Client: The target is the ATP-dependent Clp protease adaptor protein ClpS: MKITYFCIMSVQTQEETYSLEEILAAAKSSNRLILWNDETNTFDHVIECLMKHLQYTEKQAEQIAWKVHTEGKCAILEGSFTEMEVYRKIFKSEGLTVSVE

The starting nanobody, numbered sequentially along its chain, is: QVQLVESGGGMVQPGGSLRLSCAASGFTLSKYNMSWVRRAPGKGPEWVSTITGRTGNTYYADSVKGRFTISRDNAKNTLYLQMNSLKPEDTALYYCARLGSQLSPSIAYDHWGQGTQVTVSS

Backbone model:
């Protein structure tokens, strides 16, 4: 289901063109937002961000934080490239290390 | 002052059971991820189990899964490790350890107890 991608892209870009990279990522059926570990953020901050922005339960958010601690990263959201980029910017503004794959 | 005091170790035959306790003082146990780590003779430290602070999620090393159970009593500020079906390879000094607040594993534990000896032999 990609109708949300087209609506978001159409509304956002009336006077602008998307880069080739953005167009190719938007055509991809799934993209993942990856949370990485880092040396500065605490478990509590990660947990609170996951609950606040992605509406995870406290238990789920703690499971994700533990996985990031032990494995170095965890996928925390999946969807369109455009949506993942919105959340990447939100999590980056919270001081977290994130990427879209 | 943060203190962790382990107890409950001893000598037991293979197949036996022991329950280890770790009395914590100077901090609230449930605010931290807490682990049991063991050190066998001539070997480095081996992670055994963790209980997470906020919601009590539990994790186990493959070598102990199904035999050991980590738990805590928040009212007593005490961590436990129930060890069943003990094997000679479980012989080790068992430490209670507090995980630091940082997400990164590079500074994993910031406080340790003195350890309690578990010896499994016929």
């Amino acid at each position: 289901m990609k109708i949300t991608y087209f609506c978001i892209m159409s509304v956002q870009t009336q006077e602008e063109t998307y880069s080739l990279e953005e167009i190719l990522a938007a055509a991809k059926s799934s993209n993942r937002l990856i949370l990485w570990n880092d040396e500065t953020n605490t478990f509590d901050h990660v947990i609170e961000c996951l609950m606040k922005h992605l509406q995870y339960t406290e238990k789920q958010a703690e499971q994700i934080a533990w996985k990031v601690h032990t494995e170095g990263k965890c996928a925390i959201l999946e969807g369109s490239f455009t949506e993942m980029e919105v959340y990447r910017k939100i999590f980056k503004s919270e001081g977290l290390t994130v990427s879209v794959e | 002052q943060v203190q962790l005091v382990e107890s409950g170790g001893g000598m037991v035959q293979p197949g036996g059971s022991l329950r280890l306790s770790c009395a914590a003082s100077g901090f609230t146990l449930s605010k931290y991820n807490m682990s049991w780590v063991r050190r066998a003779p001539g070997k480095g430290p081996e992670w055994v189990s963790t209980i997470t602070g906020r919601t009590g999620n539990t994790y186990y090393a493959d070598s102990v899964k199904g035999r050991f159970t980590i738990s805590r009593d928040n009212a007593k500020n005490t961590l436990y490790l129930q060890m069943n079906s003990l094997k000679p390879e479980d012989t080790a000094l068992y430490y209670c350890a507090r995980l630091g607040s940082q997400l990164s594993p590079s500074i994993a534990y910031d406080h340790w107890g003195q350890g309690t000896q578990v010896t499994v032999s016929s």

Consultant: All structures and binding outcomes here are computed predictions, so experiments might show something different.

Client: With the starting nanobody as the reference, is binding gained or reduced with Arg54Lys/Ser106His?

Consultant: Greatly reduced, the prediction says. The binder's Arg54, in CDR2, forms salt bridges with the target's Asp44, Glu48 and Glu58, while Ser106, in CDR3, hydrogen-bonds to target Glu39. The variant cannot be placed reliably. Lysine keeps the charge but may not span those acids as arginine's broad tip does, though either edit could be responsible.

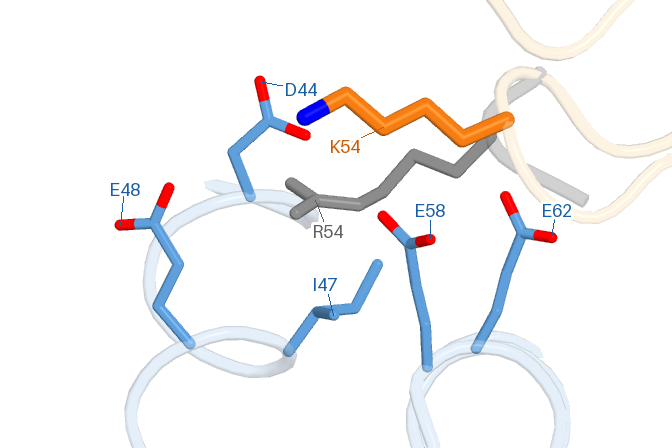
Arg54Lys overlaid on the reference pose near target Asp44, Glu48 and Glu58, with the old side chain gray, the new one orange and target residues blue. Only one of the repeated predictions is pictured each time, with dashes for its possible hydrogen bonds; the text counts only contacts that most of the models share.

Client: What happens to binding if we go with Gln102Arg/Pro105Ala?

Consultant: Nothing really; predicted binding is roughly unchanged, and the reference stays. Both CDR3 positions start out only grazing the target. Arg102 adds a hydrogen bond to the backbone of target Thr40, while Ala105 remains as marginal as the proline.

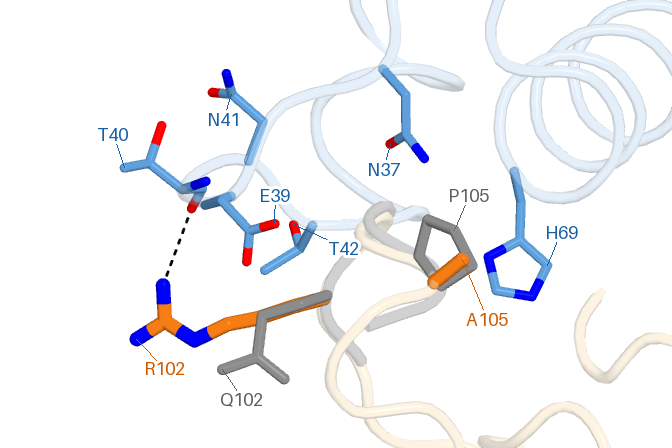
Gln102Arg/Pro105Ala beside target Asn37, Thr40 and His69.

Client: What does Gly53Ser/Asn57Thr do to the binder's affinity for the target?

Consultant: It raises predicted affinity, making this the reference. In CDR2, Ser53 keeps glycine's backbone hydrogen bond to target Glu62, while Thr57 gives up asparagine's hydrogen bonds to target Lys59 and Gln63. Binder Thr55 now rests against Glu62, but binder Ser104 loses its backbone bond to target Asp38. These contacts don't readily explain the gain.

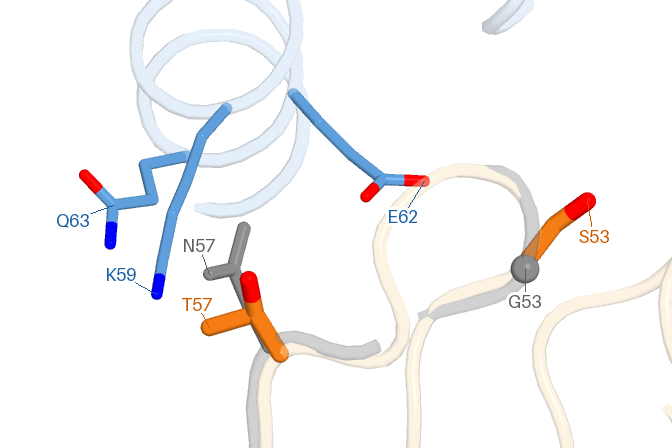
Gly53Ser/Asn57Thr near target Lys59, Glu62 and Gln63.

Client: Is binding gained or reduced with Arg54His/Ser104Tyr?

Consultant: Sharply reduced in the model, with no dependable bound arrangement. Histidine is shorter than arginine and mostly neutral, so it probably suits the target's acidic patch poorly. Binder Ser104 hydrogen-bonds through its backbone to target Asn37 and His69, which a bulky tyrosine might also disturb.

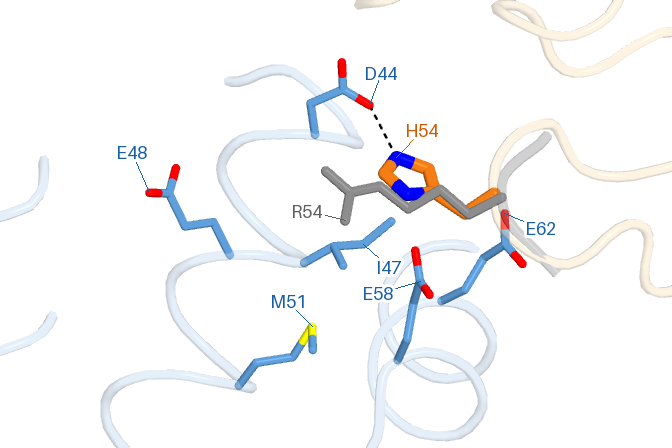
Arg54His among target Asp44, Glu48 and Glu58.

Client: What happens to binding with Leu99Ala/Pro105Gln?

Consultant: It is predicted to weaken. Binder Leu99 lies against the target's Phe43, Trp66 and His69, whereas alanine makes no lasting contact. Binder position 105 switches from target Glu39 to His69. Losing hydrophobic cover on those rings is a plausible cause, though this trial doesn't isolate it.

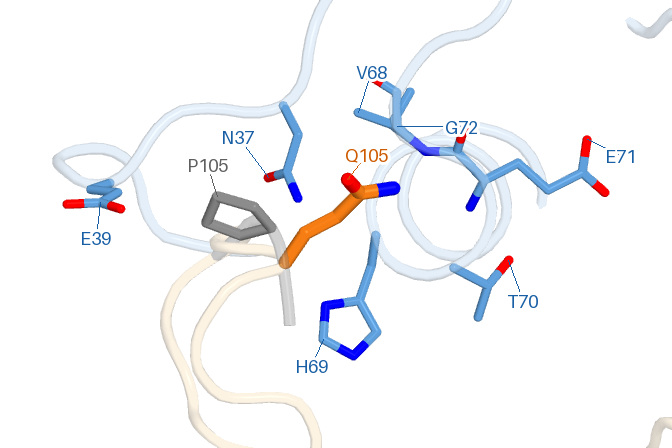
Pro105Gln near target Glu39 and His69.

Client: What does Arg54His/Ser104Phe do to affinity?

Consultant: It lowers computed affinity greatly, and no trustworthy complex emerges. Phenylalanine at binder position 104 fares like tyrosine, suggesting the hydroxyl is not the problem. Loss of Arg54's salt bridges and a ring in place of serine both remain suspects.

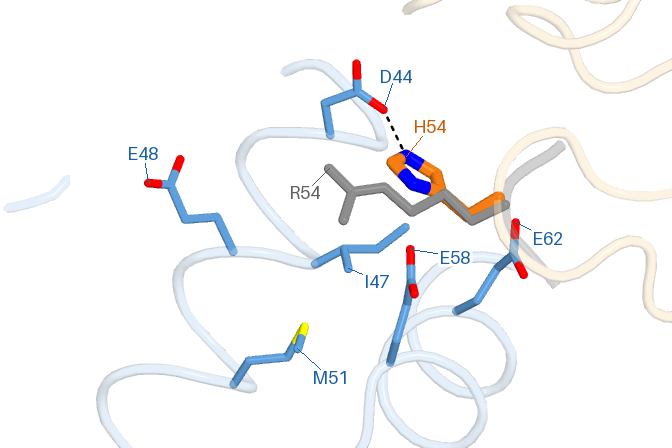
Arg54His with target Asp44, Ile47, Glu48 and Glu58.

Client: Is binding gained or reduced with Arg54Leu/Gln102His?

Consultant: Much reduced, by prediction. Binder Leu54 still touches target Ile47 and Glu58 and keeps its backbone bond to Glu62, but cannot form salt bridges. Binder His102 loses glutamine's hydrogen bond to the target's Glu39 backbone, and binder Ser53 lets go of Glu62. Hydrophobic contact alone seems insufficient at position 54, although His102 may share the blame.

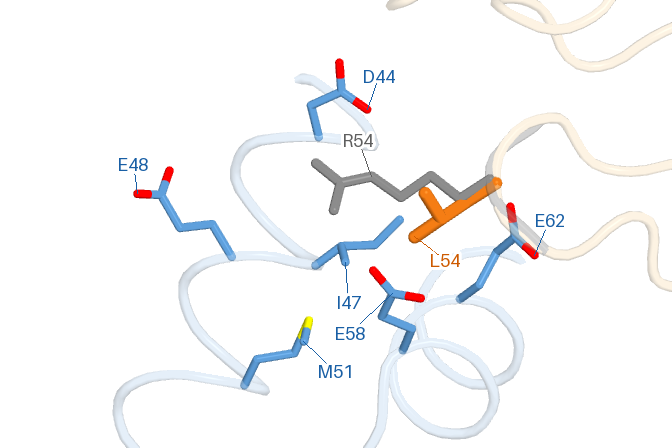
Arg54Leu beside target Ile47, Glu58 and Glu62.

Client: What happens to binding if we go with Gln102Phe/Ser104Ile?

Consultant: Modelled binding gets weaker. Binder Phe102 leans on target Thr40 and Thr42, and Ile104 on target Asp38 and Glu39, replacing the hydrogen bonds at both positions. This target loop is polar and acidic, so greasy contact may be a poor exchange.

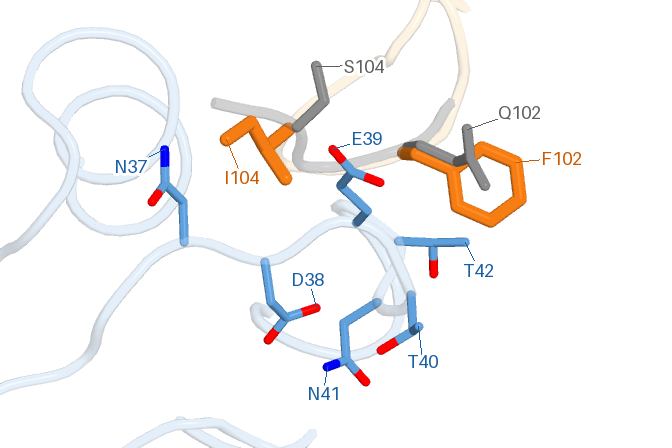
Gln102Phe/Ser104Ile along target Asp38, Glu39, Thr40 and Thr42.

Client: What does Gln102Phe/Leu103Glu do to affinity?

Consultant: It lowers expected affinity steeply, leaving the binder's placement uncertain. In the reference, binder Leu103 nestles among target Asn37, Phe43, Val68 and His69, its backbone bonded to Asp38 and Asn41. Burying a charge in that partly hydrophobic spot is probably costly, and Phe102 may contribute too.

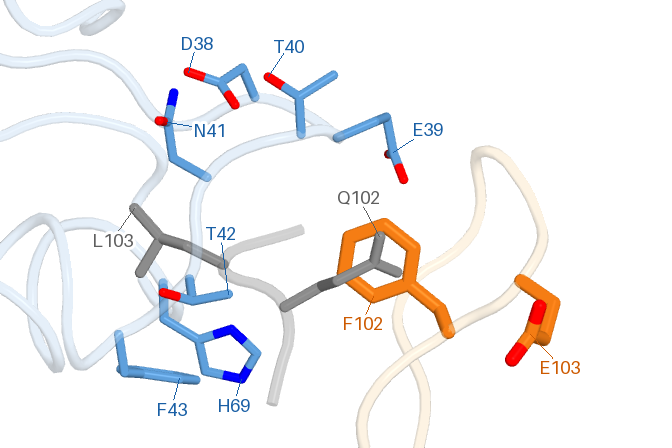
Gln102Phe/Leu103Glu overlaid on the reference pose near target Asn41, Phe43 and His69.

Client: Is binding gained or reduced with Gln102Arg/Ile107Gly?

Consultant: Gained, in the prediction, and this becomes the reference. Binder Arg102 only skims the target loop, without glutamine's bond to Glu39, and Gly107 drops isoleucine's faint contact with target His69. Binder Ser104 gains a hydrogen bond to Glu39. Glycine may let CDR3 settle differently, but neither edit is tested alone.

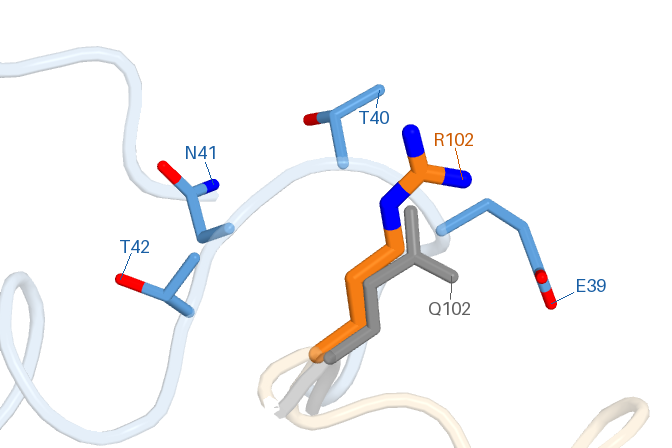
Gln102Arg beside target Glu39, Thr40, Asn41 and Thr42.

Client: What happens to binding with Arg54Asp/Leu103Phe?

Consultant: It is predicted to get far weaker, with no reliable fit to inspect. Aspartate puts a negative charge where binder Arg54 meets the target's acids, so repulsion is likely. Phenylalanine may also be too large for leucine's place among target Phe43, Ala65 and Val68.

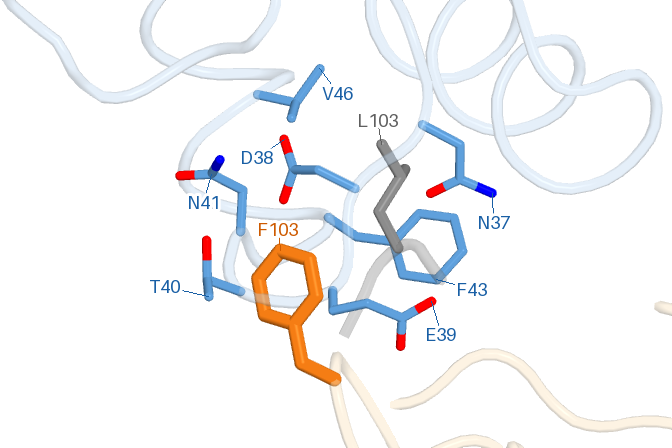
Leu103Phe overlaid on the reference pose near target Asn37, Phe43 and Val46.

Client: What does Asn33Tyr/Tyr59Gln do to affinity?

Consultant: It lowers predicted affinity a great deal. In CDR1, Asn33 hardly reaches the target, whereas Tyr33 presses against target Phe43, Glu62 and Trp66 and hydrogen-bonds to Glu62's backbone. Binder Gln59 still meets Trp66, but without tyrosine's ring. The added contacts don't explain the decline; crowding or lost aromatic packing might.

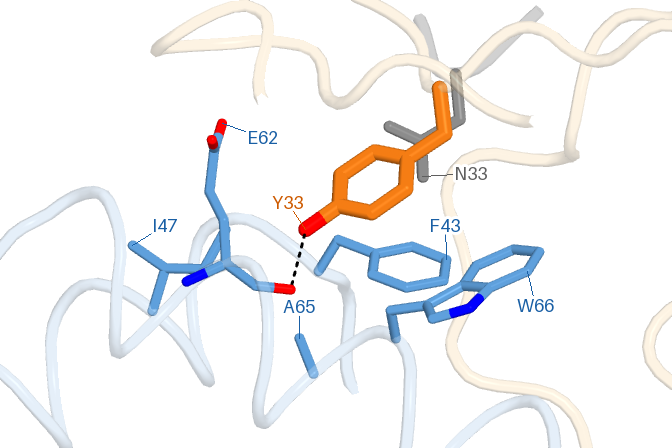
Asn33Tyr near target Phe43, Glu62 and Trp66.

Client: Is binding gained or reduced with Thr50Ile/Tyr59Trp?

Consultant: Heavily reduced in the model, which finds no convincing placement. Binder Thr50 and Tyr59, both in CDR2, sit against target Trp66. Enlarging them together may leave too little room for its ring.

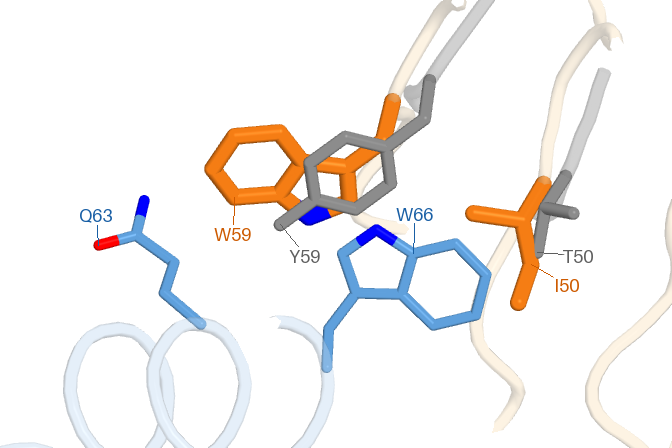
Thr50Ile/Tyr59Trp beside target Gln63 and Trp66.

Client: What happens to binding if we go with Thr50Ser/Gly100Pro?

Consultant: Predicted binding improves, so this is now the reference. The smaller Ser50 still touches target Trp66, and binder Asn33 and Thr52 join it there. Pro100, like glycine, only brushes target Phe43. Binder Leu99 loses Phe43, while Leu103 trades target Asn37 and Ala65 for Val46. A closer fit around Trp66 or a stiffer CDR3 could account for the gain.

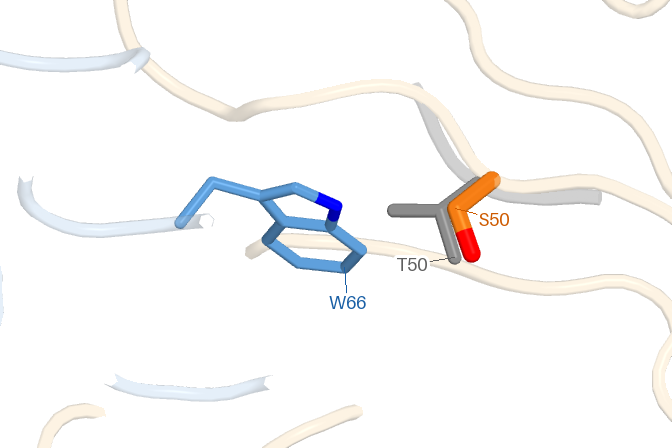
Thr50Ser next to target Trp66.

Client: What does Thr57Asn/Arg102Ile do to affinity?

Consultant: It lowers modelled affinity sharply. Binder Asn57 regains a hydrogen bond to target Lys59, but binder Thr55 stops packing against target Glu62. Ile102, like arginine, only grazes the target loop. The contacts leave so large a drop unexplained, though removing a positive charge near target Glu39 may matter.

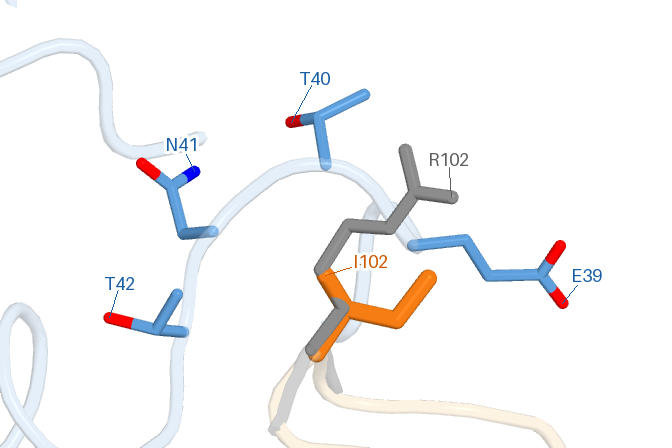
Arg102Ile beside target Glu39, Thr40, Asn41 and Thr42.

Client: Is binding gained or reduced with Thr57Gly/Leu103Tyr?

Consultant: Greatly reduced, as computed. Binder Tyr103 loses leucine's packing with target Phe43 and Val46 and its backbone bond to Asn41. Position 57 stays peripheral, but binder Arg54 loses its backbone bond to target Glu62. Tyrosine probably fits poorly, and glycine may also loosen CDR2.

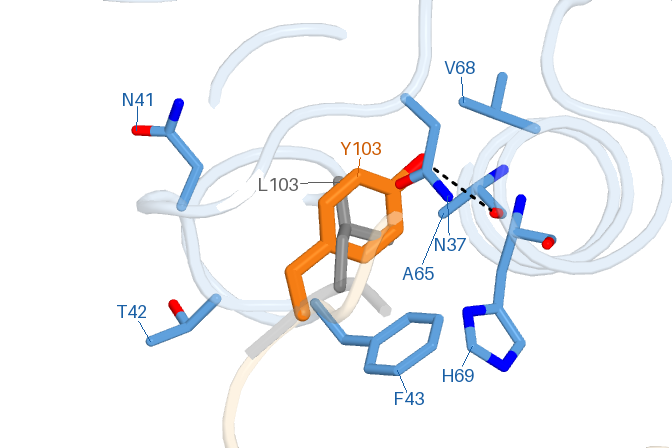
Leu103Tyr near target Asn41, Phe43 and His69.

Client: What happens to binding with Ser53Lys/Thr55Ser?

Consultant: It is expected to get much weaker. Binder Lys53 gains a salt bridge to target Asp44 but loses the backbone bond to Glu62. Binder Ser55 keeps threonine's hydrogen bonds yet, lacking the methyl group, no longer packs against target Glu58 and Glu62. The new charge pair apparently cannot offset the disturbed fit.

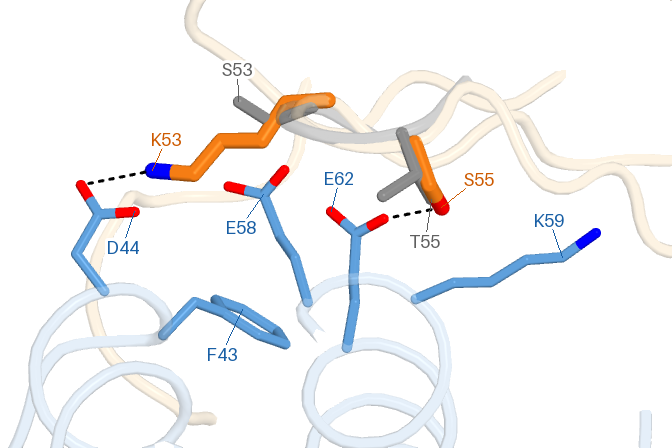
Ser53Lys/Thr55Ser among target Asp44, Glu58 and Glu62.

Client: Which design ranks best overall?

Consultant: The one carrying Thr50Ser/Gly53Ser/Asn57Thr/Gly100Pro/Gln102Arg/Ile107Gly. It is predicted to bind far better than the start, with moderate confidence in its interface. Its sequence is: QVQLVESGGGMVQPGGSLRLSCAASGFTLSKYNMSWVRRAPGKGPEWVSSITSRTGTTYYADSVKGRFTISRDNAKNTLYLQMNSLKPEDTALYYCARLPSRLSPSGAYDHWGQGTQVTVSS

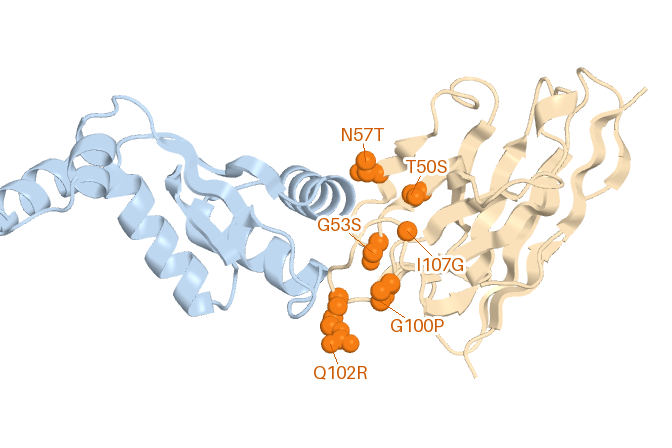
The final complex, with the target pale blue, the binder pale orange and side chains that differ from the start as orange spheres.

Client: What does this target want from a binder?

Consultant: In CDR2, the predictions favor arginine at 54, reaching the target's helical Asp44, Glu48 and Glu58, with small polar Thr52, Ser53 and Thr55 hydrogen-bonding to target Glu62. Around target Trp66, they favor the binder's compact Asn33 and Ser50, aromatic Tyr59 and hydrophobic Leu99. In CDR3, they favor leucine at 103 against target Phe43 and Val46, while the backbone of binder Ser101, Leu103 and Ser104 bonds to target Phe43, Asn41, Asn37 and His69. Binder Thr57, Pro100, Arg102 and Gly107 accompany gains despite little contact, perhaps through loop shape or charge.

Because the edits come in pairs, each preference is an inference. The predictions argue against replacing Arg54, putting a charge or ring at 103, adding bulk at 104, or crowding target Trp66. Extra contacts alone are a poor guide here: the favored binder keeps its arginine on the acidic patch, its leucines on the target's rings and its backbone close to the target's polar loop.